# Designing a nanobody against a mycobacterial antitoxin subunit

The target is a toxin-antitoxin system antitoxin subunit from Mycobacterium sp.

Target sequence: MTRSAQDRLTDIQSAIARVYGYRPSLQGEHSEMAVSAILREIGIIGEAVNALPESVIAKRPEIAWRQIAAMRNFLIHEYFNINEAVVEDVIANDLDPLSVAINALLDLS

Starting nanobody, numbered sequentially along the chain: QVQLQESGGGLVQAGGSLRLSCAASGSVLSFYRMTWYRQAPGKQREWVATMISNGTTNYASSVEGRFTLSRDNAKNTVYLQMNSLKPEDTAVYYCNLRDDLRLYWGQGTQVTVSS

The two are predicted to dock like this:
């Protein structure tokens, strides 16, 4: 695996970790700020995924790489009200599986 | 254009069961992702359960073990089997279908669980 690919995988890992760090703030008075911060991280994840070589993403074909890369723009354009429910869906169904895959890819280095 | 129709809601006593259906109309060959949300009066919308295109399912902790997703691709329909219903499950249930970068929403079906 190239150093550039390792850097992109590490960027994704760090961004997911920041999403997990913001998640408790989805409850309470700062929920709008937490949603905005998570959307920013989803954008960072998307940019890093776009920079990954095909040889790397092909090792984890169970991940919807193209959809994850487009996730921020998708959420902004298609959801009328991005809130806690949408964020929980994305974490459970996109980010949790992605985290497992990213960690596995980094362990192969 | 794809439209979604929920059905199967109703009034049921606590401990009972209901099966909700979300049928897609129009030309949809496969689903990428199907999600159920619910909204109780005066509360924010809550994520309930999601099935992605490979059949993997995930559930909110409040319903895990009680609710089960399934689908019939030939009918473009996803089902939510709701068992061991509780009064706090009372809500309007909405299905949402996502294919690639497009979303489709249903109009909702009422589920009322009496104590």
């Amino acid at each position: 695996m190239t150093r550039s690919a390792q850097d992109r995988l590490t960027d994704i890992q760090s961004a997911i970790a920041r999403v997990y760090g913001y998640r408790p703030s989805l409850q309470g008075e700062h929920s709008e700020m937490a949603v905005s911060a998570i959307l920013r991280e989803i954008g960072i994840i998307g940019e890093a995924v776009n920079a990954l070589p095909e040889s790397v993403i092909a090792k984890r074909p169970e991940i919807a790489w193209r959809q994850i890369a487009a996730m921020r723009n998708f959420l902004i354009h298609e959801y009328f009200n991005i809130n806690e429910a949408v964020v929980e869906d994305v974490i459970a169904n996109d980010l949790d599986p992605l985290s497992v895959a990213i960690n596995a890819l980094l362990d192969l280095s | 254009q794809v439209q979604l129709q929920e059905s199967g809601g109703g009034l049921v006593q606590a401990g009972g069961s209901l099966r909700l259906s979300c049928a897609a109309s129009g030309s949809v060959l496969s689903f990428y992702r199907m999600t159920w949300y619910r909204q109780a009066p005066g509360k924010q919308r809550e994520w309930v359960a999601t099935m992605i295109s490979n059949g993997t399912t995930n559930y909110a902790s409040s319903v895990e073990g009680r609710f089960t997703l399934s689908r019939d691709n030939a009918k473009n329909t996803v089902y939510l089997q709701m068992n061991s219903l509780k009064p706090e499950d009372t809500a309007v249930y909405y299905c949402n279908l996502r294919d690639d970068l497009r979303l489709y929403w249903g109009q909702g079906t009422q589920v009322t669980v009496s104590s």

All structures and binding effects here are computed, and only experiments could confirm them.

## CDR3 and its neighboring loops

Is D99A, in the binder's CDR3, worth making? Not for binding, as no change is expected. The mutant settles into a different pose, but neither aspartate nor alanine keeps up a contact with the target. The starting design remains the reference.

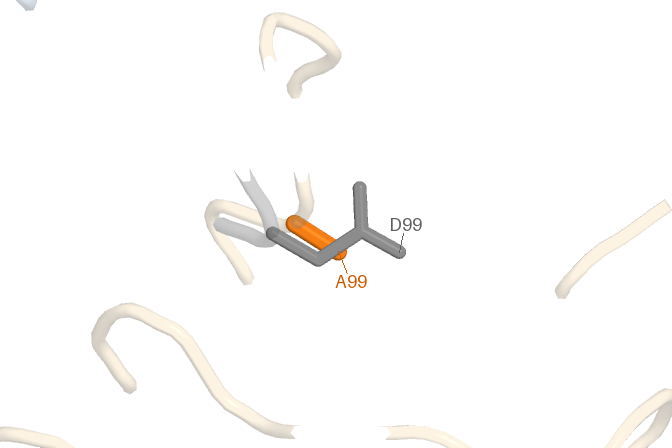
D99A, with the old binder laid onto the new pose and the old side chain gray, the new one orange and no target residue (blue in these close-ups) near enough to draw. Throughout, dashed lines are the polar contacts of just the one model drawn; a bond that most other predictions lack is treated as absent in the text.

What is the expected effect of I52Q in CDR2 together with R98W and L103I in CDR3? They are expected to enhance binding. The binder's R98 rested against the target's F74 alone, whereas W98 spreads across M71, F74, L75, V86 and V90. A broad aromatic ring plausibly suits this hydrophobic patch better than a charged side chain.

The binder's Q52 hydrogen-bonds to the backbone of target N93, where isoleucine had no lasting contact, and I103 lies against target F74 and E78 instead of E78 and Y79. Binder Y32 also gains a hydrogen bond to target D94. The credit cannot be divided, and all three mutations enter the reference.

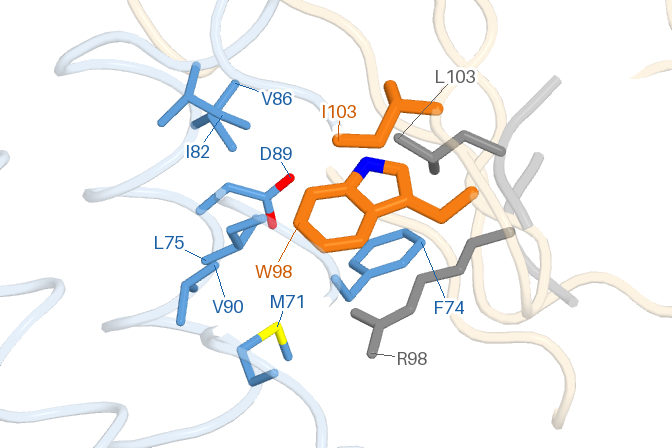
R98W and L103I beside target M71, F74, L75, V86 and V90.

## CDR1 and the target's aspartates

What is the net effect of R33M and T35P in CDR1, plus D99S? A large net loss in binding is predicted, with no reliable bound arrangement. In the reference, binder R33 forms salt bridges with target D89 and D94, and binder T35 hydrogen-bonds to D89. Methionine has no charge to offer, while proline lacks the hydroxyl and may distort the strand. These seem likelier causes than the change at D99, which only grazes target F74.

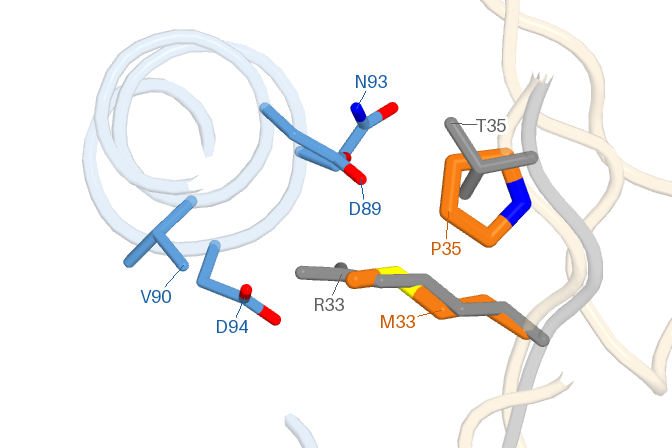
R33M and T35P laid onto the reference pose, near target D89, N93 and D94.

What do R33L, Q52H and I103N do to binding? They weaken predicted binding sharply, and again no dependable pose emerges. Leucine cannot pair with the target's aspartates, histidine may not reproduce the bond from binder Q52 to the target's N93 backbone, and asparagine puts a polar group where binder I103 met target F74. Any of these could contribute.

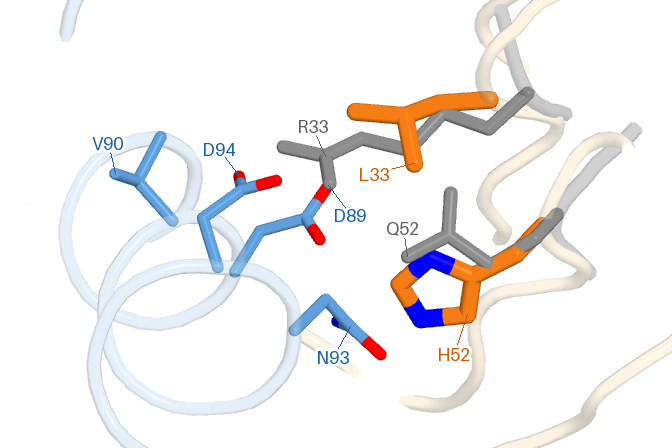
R33L and Q52H laid onto the reference pose, near target D89, N93 and D94.

Would R33M pay off alongside L101R and R102G in CDR3? Probably not; binding is predicted to fall steeply, and the complex cannot be modelled with any certainty. Binder L101 and R102 only brush target F74 and E78, so the clearest sacrifice is the salt bridges of R33. Their loss is common to these three mutants, which suggests that they anchor the binder, although R33 is never changed alone.

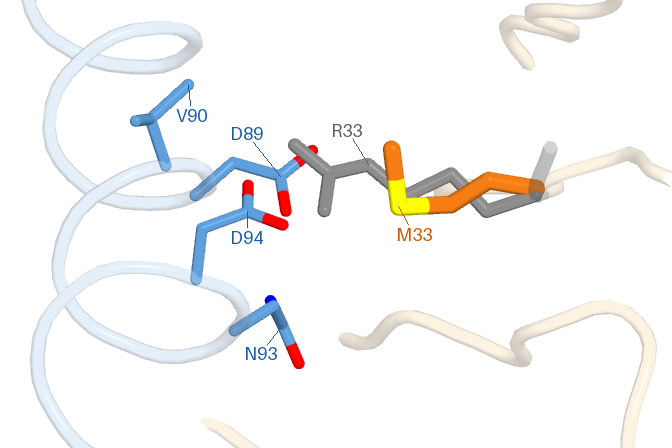
R33M laid onto the reference pose, facing target D89 and D94.

## CDR3 and the surface around the target's F74

In brief, how should D99G affect binding? It is expected to have no real effect. Glycine skims target F74 just as the aspartate does. Together with the alanine result, this suggests that the side chain at binder position 99 contributes little. The reference keeps D99.

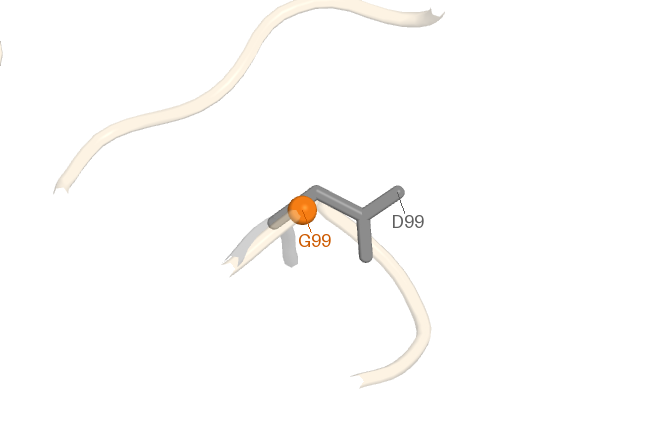
D99G, with no target residue close enough to be drawn.

Where does binding end up with L29F in CDR1, Q52L and W98R? The prediction is a net loss. Binder position 29 stays out of steady contact, and L52 leans on target N93 without glutamine's backbone hydrogen bond. Restoring arginine at 98 shrinks the broad hydrophobic contact to target F74 alone. Binder D100 gains a hydrogen bond to target Q67, but Y32 loses its bond to target D94. The uncovered patch is a likely contributor, though it is not isolated here.

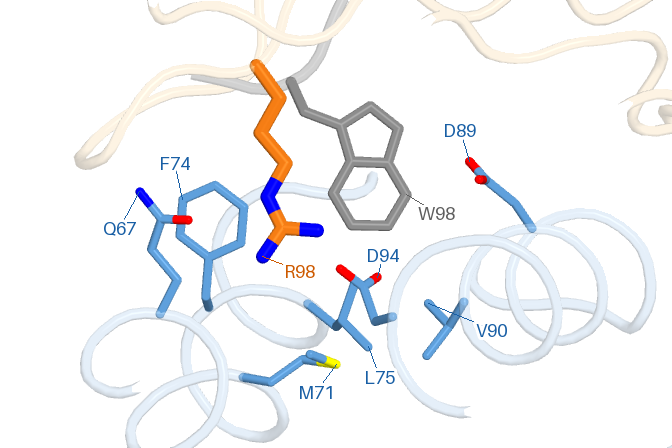
W98R beside target M71, F74, L75 and V90.

What happens when W98R is paired with L101D? Predicted binding weakens greatly. Binder R98 again reaches only target F74, and the hydrogen bonds from binder Y32 to target D94 and from binder T35 to target D89 disappear. Binder D101, like the leucine, hardly meets target F74 and E78, but it brings a negative charge near that glutamate. Repulsion may therefore add to the cost of losing tryptophan.

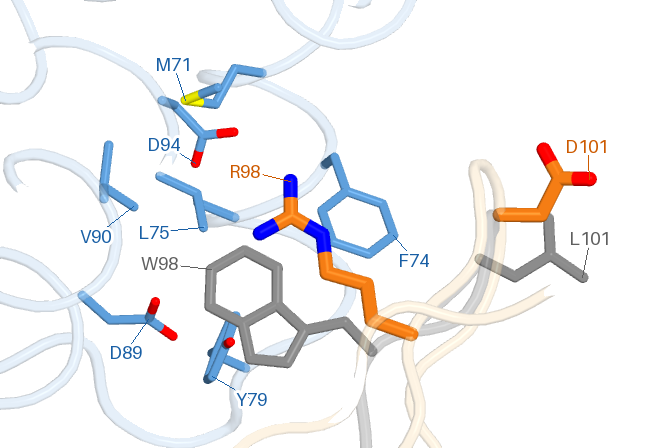
W98R and L101D with target M71, F74, L75, Y79 and V90.

Are F31I in CDR1 and R102H worth making? Probably, yes, as a gain in binding is predicted. Neither residue at binder position 31 holds a contact with the target. At 102, arginine made only glancing contact with target F74 and E78, whereas histidine sits against E78 and hydrogen-bonds to it. The compact ring may place its donor better than the long, flexible arginine, though F31I could help indirectly. Both mutations join the reference.

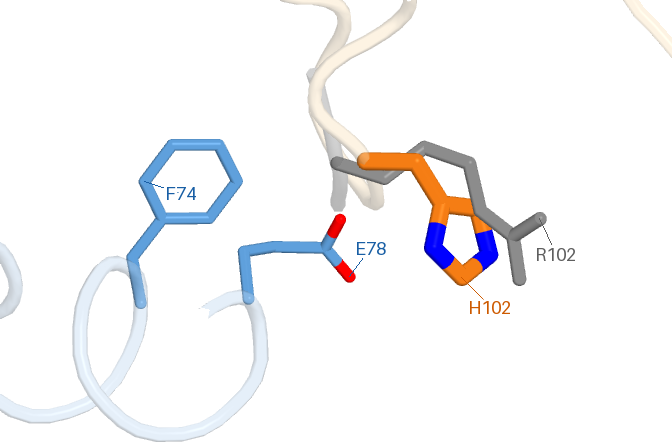
R102H next to target F74 and E78.

What should we expect from N54S in CDR2 with L101D and H102R? They are expected to diminish binding. Binder position 54 has no regular partner before or after, and D101 remains at the fringe of the interface. Returning to arginine at 102 gives up the hydrogen bond and close fit with target E78. This supports a role for histidine, although the nearby aspartate may share the blame.

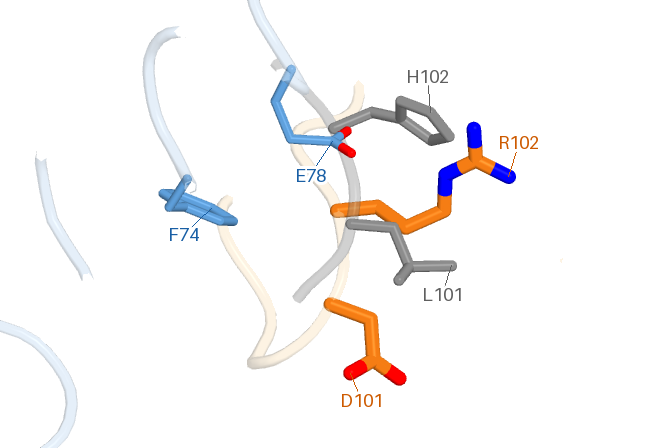
H102R and L101D near target F74 and E78.

On balance, what comes of T50G in CDR2 and I103R? A large net loss is predicted. Glycine removes the hydrogen bonds from binder T50 to target D89 and N93. Binder I103 fitted against target F74, E78 and N81, with a backbone hydrogen bond to E78; arginine retains only F74 and forms a salt bridge with D89. Binder H102 loses its hold on E78 as well. Even with another new salt bridge, from binder D100 to target R66, the added charge pairs apparently cannot replace the lost fit.

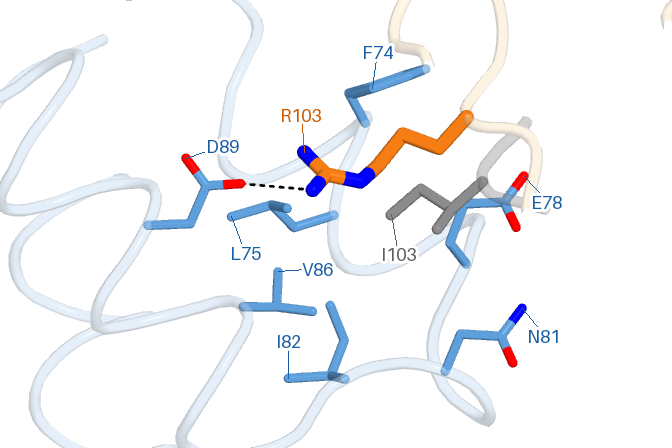
I103R among target F74, E78, N81 and D89.

How does binding respond to T35Y and I103K? It is predicted to weaken severely, leaving no trustworthy pose. Tyrosine may be too bulky for the spot where binder T35 bonds to target D89. Lysine puts a flexible, charged chain where I103 nestled against target F74, E78 and N81. Either could be responsible.

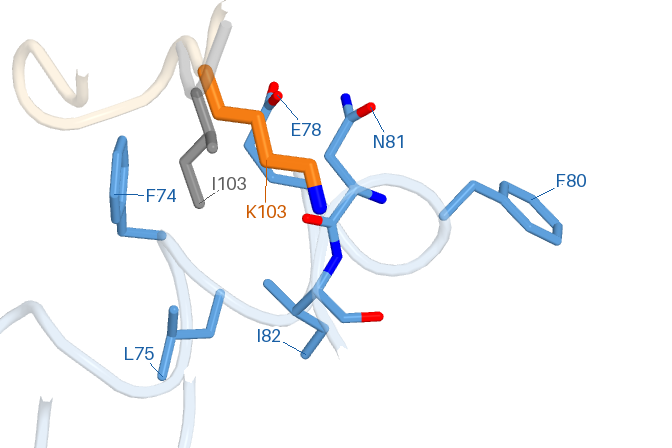
I103K laid onto the reference pose, near target F74, L75, E78 and N81.

## CDR2 and the target's A92 and N93

Is N58F, in CDR2, a worthwhile change? Probably not, since binding is predicted to fall. Binder N58 hydrogen-bonds to the backbone of target A92 and to N93. Phenylalanine lies against target N93 and P97 but can make neither bond. With only one mutation involved, the loss belongs to this position.

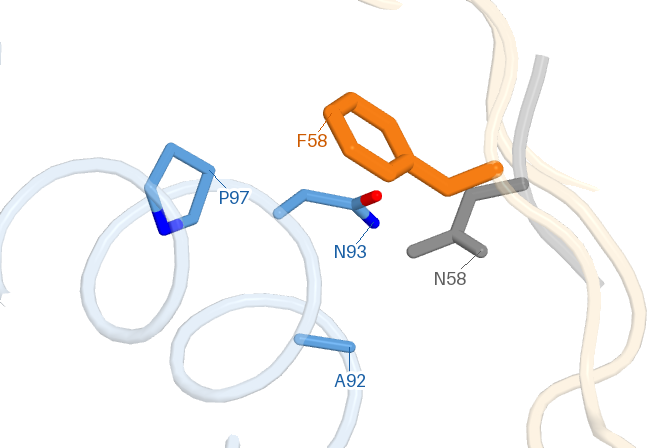
N58F beside target A92, N93 and P97.

And what is the short answer for N58R? It is expected to diminish binding. Arginine can donate hydrogen bonds, yet here it simply rests on target N93 and P97, as phenylalanine does. The site seems to need the length and geometry of asparagine's amide, beyond mere polarity.

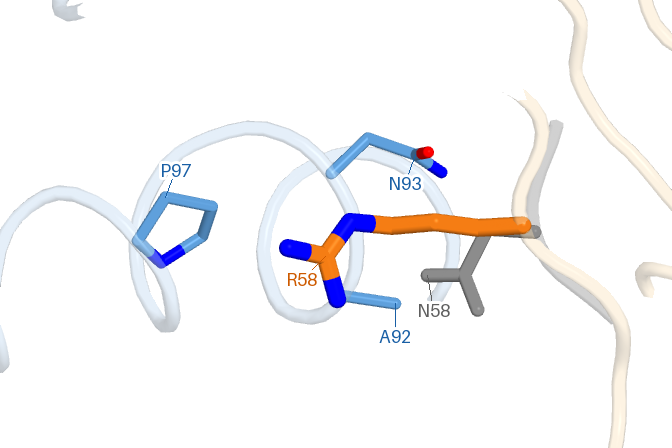
N58R beside target A92, N93 and P97.

What is the net result of Q52R with N58L? A large loss in binding is predicted. Binder R52 keeps the bond to the target's N93 backbone and adds another to the same residue. However, L58 touches target A92 and N93 without hydrogen bonding, and binder T50 loses its bond to target D89. Extra bonding at 52 does not appear to compensate for disturbing this polar network.

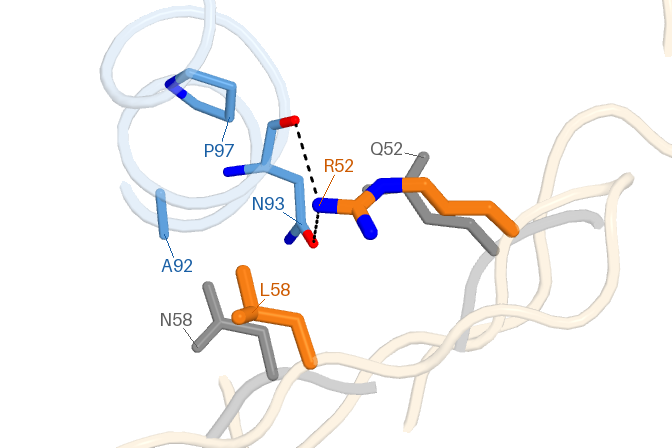
N58L and Q52R around target A92, N93 and P97.

## CDR1 near the target's Q67

What does Y32H do to binding? It strengthens predicted binding. Binder Y32 lay against target Q67 and hydrogen-bonded to D94, while the smaller histidine only just reaches Q67. The contacts do not explain the gain, but this lone mutation shows that tyrosine's interactions are dispensable in the model. H32 is carried into the reference.

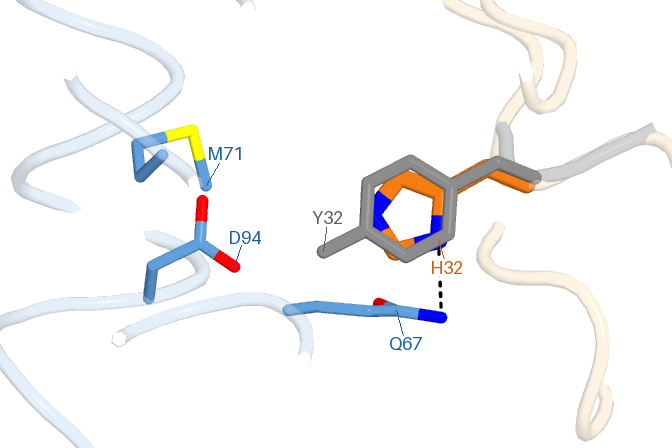
Y32H near target Q67, M71 and D94.

## Across CDR2 and CDR3

Is it worth combining Q52F, N58D and I103V? Probably not; binding is predicted to drop a long way. Binder Q52 has little contact with target N93 in this reference, and phenylalanine settles against it. D58 loses asparagine's bonds to target A92 and N93, as might be expected when a carboxylate replaces an amide donor. The shorter V103 keeps target F74 and E78 but no longer reaches N81. Framework Q44 of the binder also loses its bond to the target's G28 backbone, so the damage may be spread out.

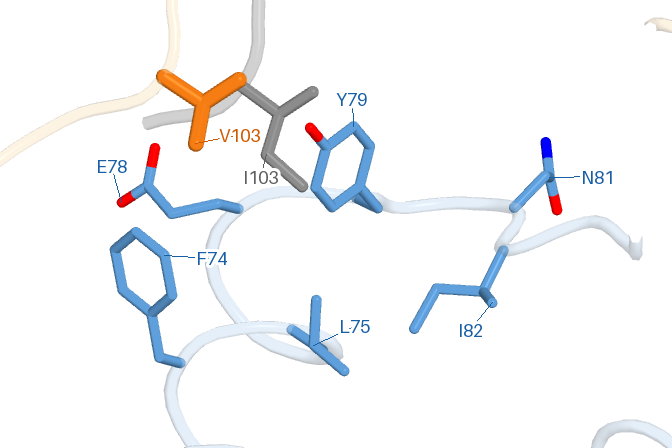
I103V among target F74, L75, E78 and N81.

What effect is expected from W98E? It is expected to diminish binding drastically, and no convincing complex is found. Binder W98 covers target M71, F74, L75 and V90. Glutamate would remove that cover and set a negative charge against a hydrophobic surface, close to the target's acidic residues. This single mutation is the most direct evidence that position 98 matters.

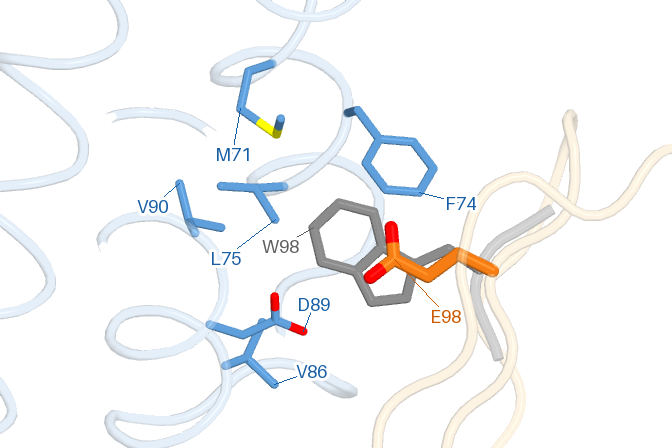
W98E laid onto the reference pose, facing target M71, F74, L75 and V90.

What do T50L and L101E add up to? A net loss in binding is predicted. Leucine at binder position 50 still touches target N93 but lacks threonine's hydrogen bond to it. Binder E101, like the leucine it replaces, is only loosely in touch with target F74, H77 and E78, and may be repelled by the last. Binder N58 also loses its bond to the target's A92 backbone, and binder Q44 its bonds to target G28 and E84. Neither mutation is kept.

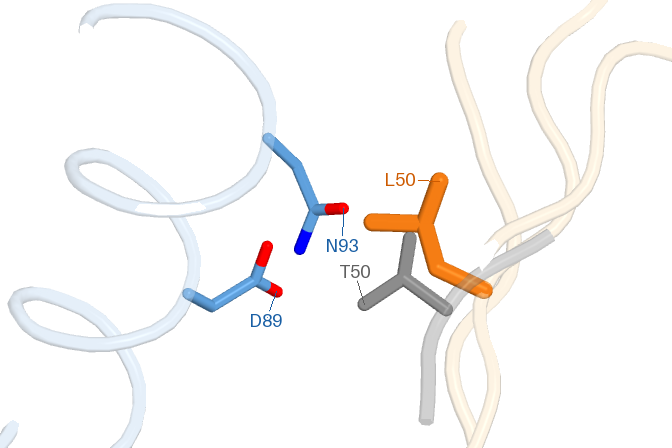
T50L near target D89 and N93.

## The whole interface

The best design overall carries F31I, Y32H, I52Q, R98W, R102H and L103I, and is predicted to bind far better than the starting nanobody.

Final sequence: QVQLQESGGGLVQAGGSLRLSCAASGSVLSIHRMTWYRQAPGKQREWVATMQSNGTTNYASSVEGRFTLSRDNAKNTVYLQMNSLKPEDTAVYYCNLWDDLHIYWGQGTQVTVSS

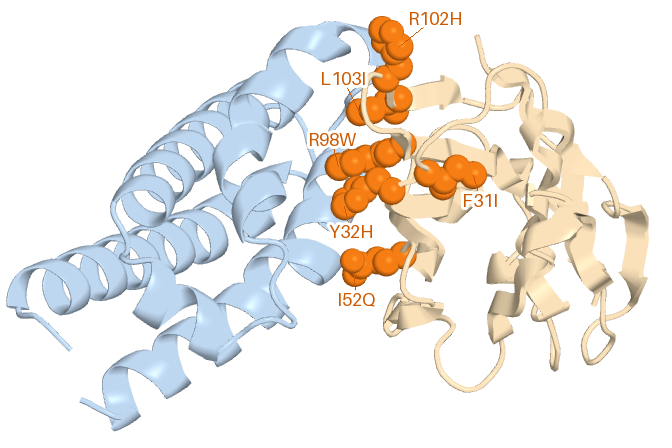
The final complex, with the target pale blue, the binder pale orange and the side chains that differ from the start as orange spheres.

The predictions favor a large aromatic residue at binder position 98, with tryptophan covering target M71, F74, L75 and V90. Beside it they favor isoleucine at 103, against target F74, E78 and N81, and histidine at 102, bonded to E78.

On the polar side, they favor arginine at binder position 33 for target D89 and D94, threonines at 35 and 50 for target D89 and N93 respectively, and asparagine at 58 for the target's A92 backbone and N93. Histidine is preferred to tyrosine at 32, while 99 tolerates alanine or glycine. The binder's unmutated framework also takes part, with Y37, Q44, R45, W47 and W105 contacting the target around L26 to G28 and N81 to A92.

The predictions argue against a charged residue at binder position 98 and against replacing N58. On the weaker evidence of combined mutations, they also discourage removing the charge at 33, replacing either threonine, placing an acid at 101, or using a polar or charged residue at 103.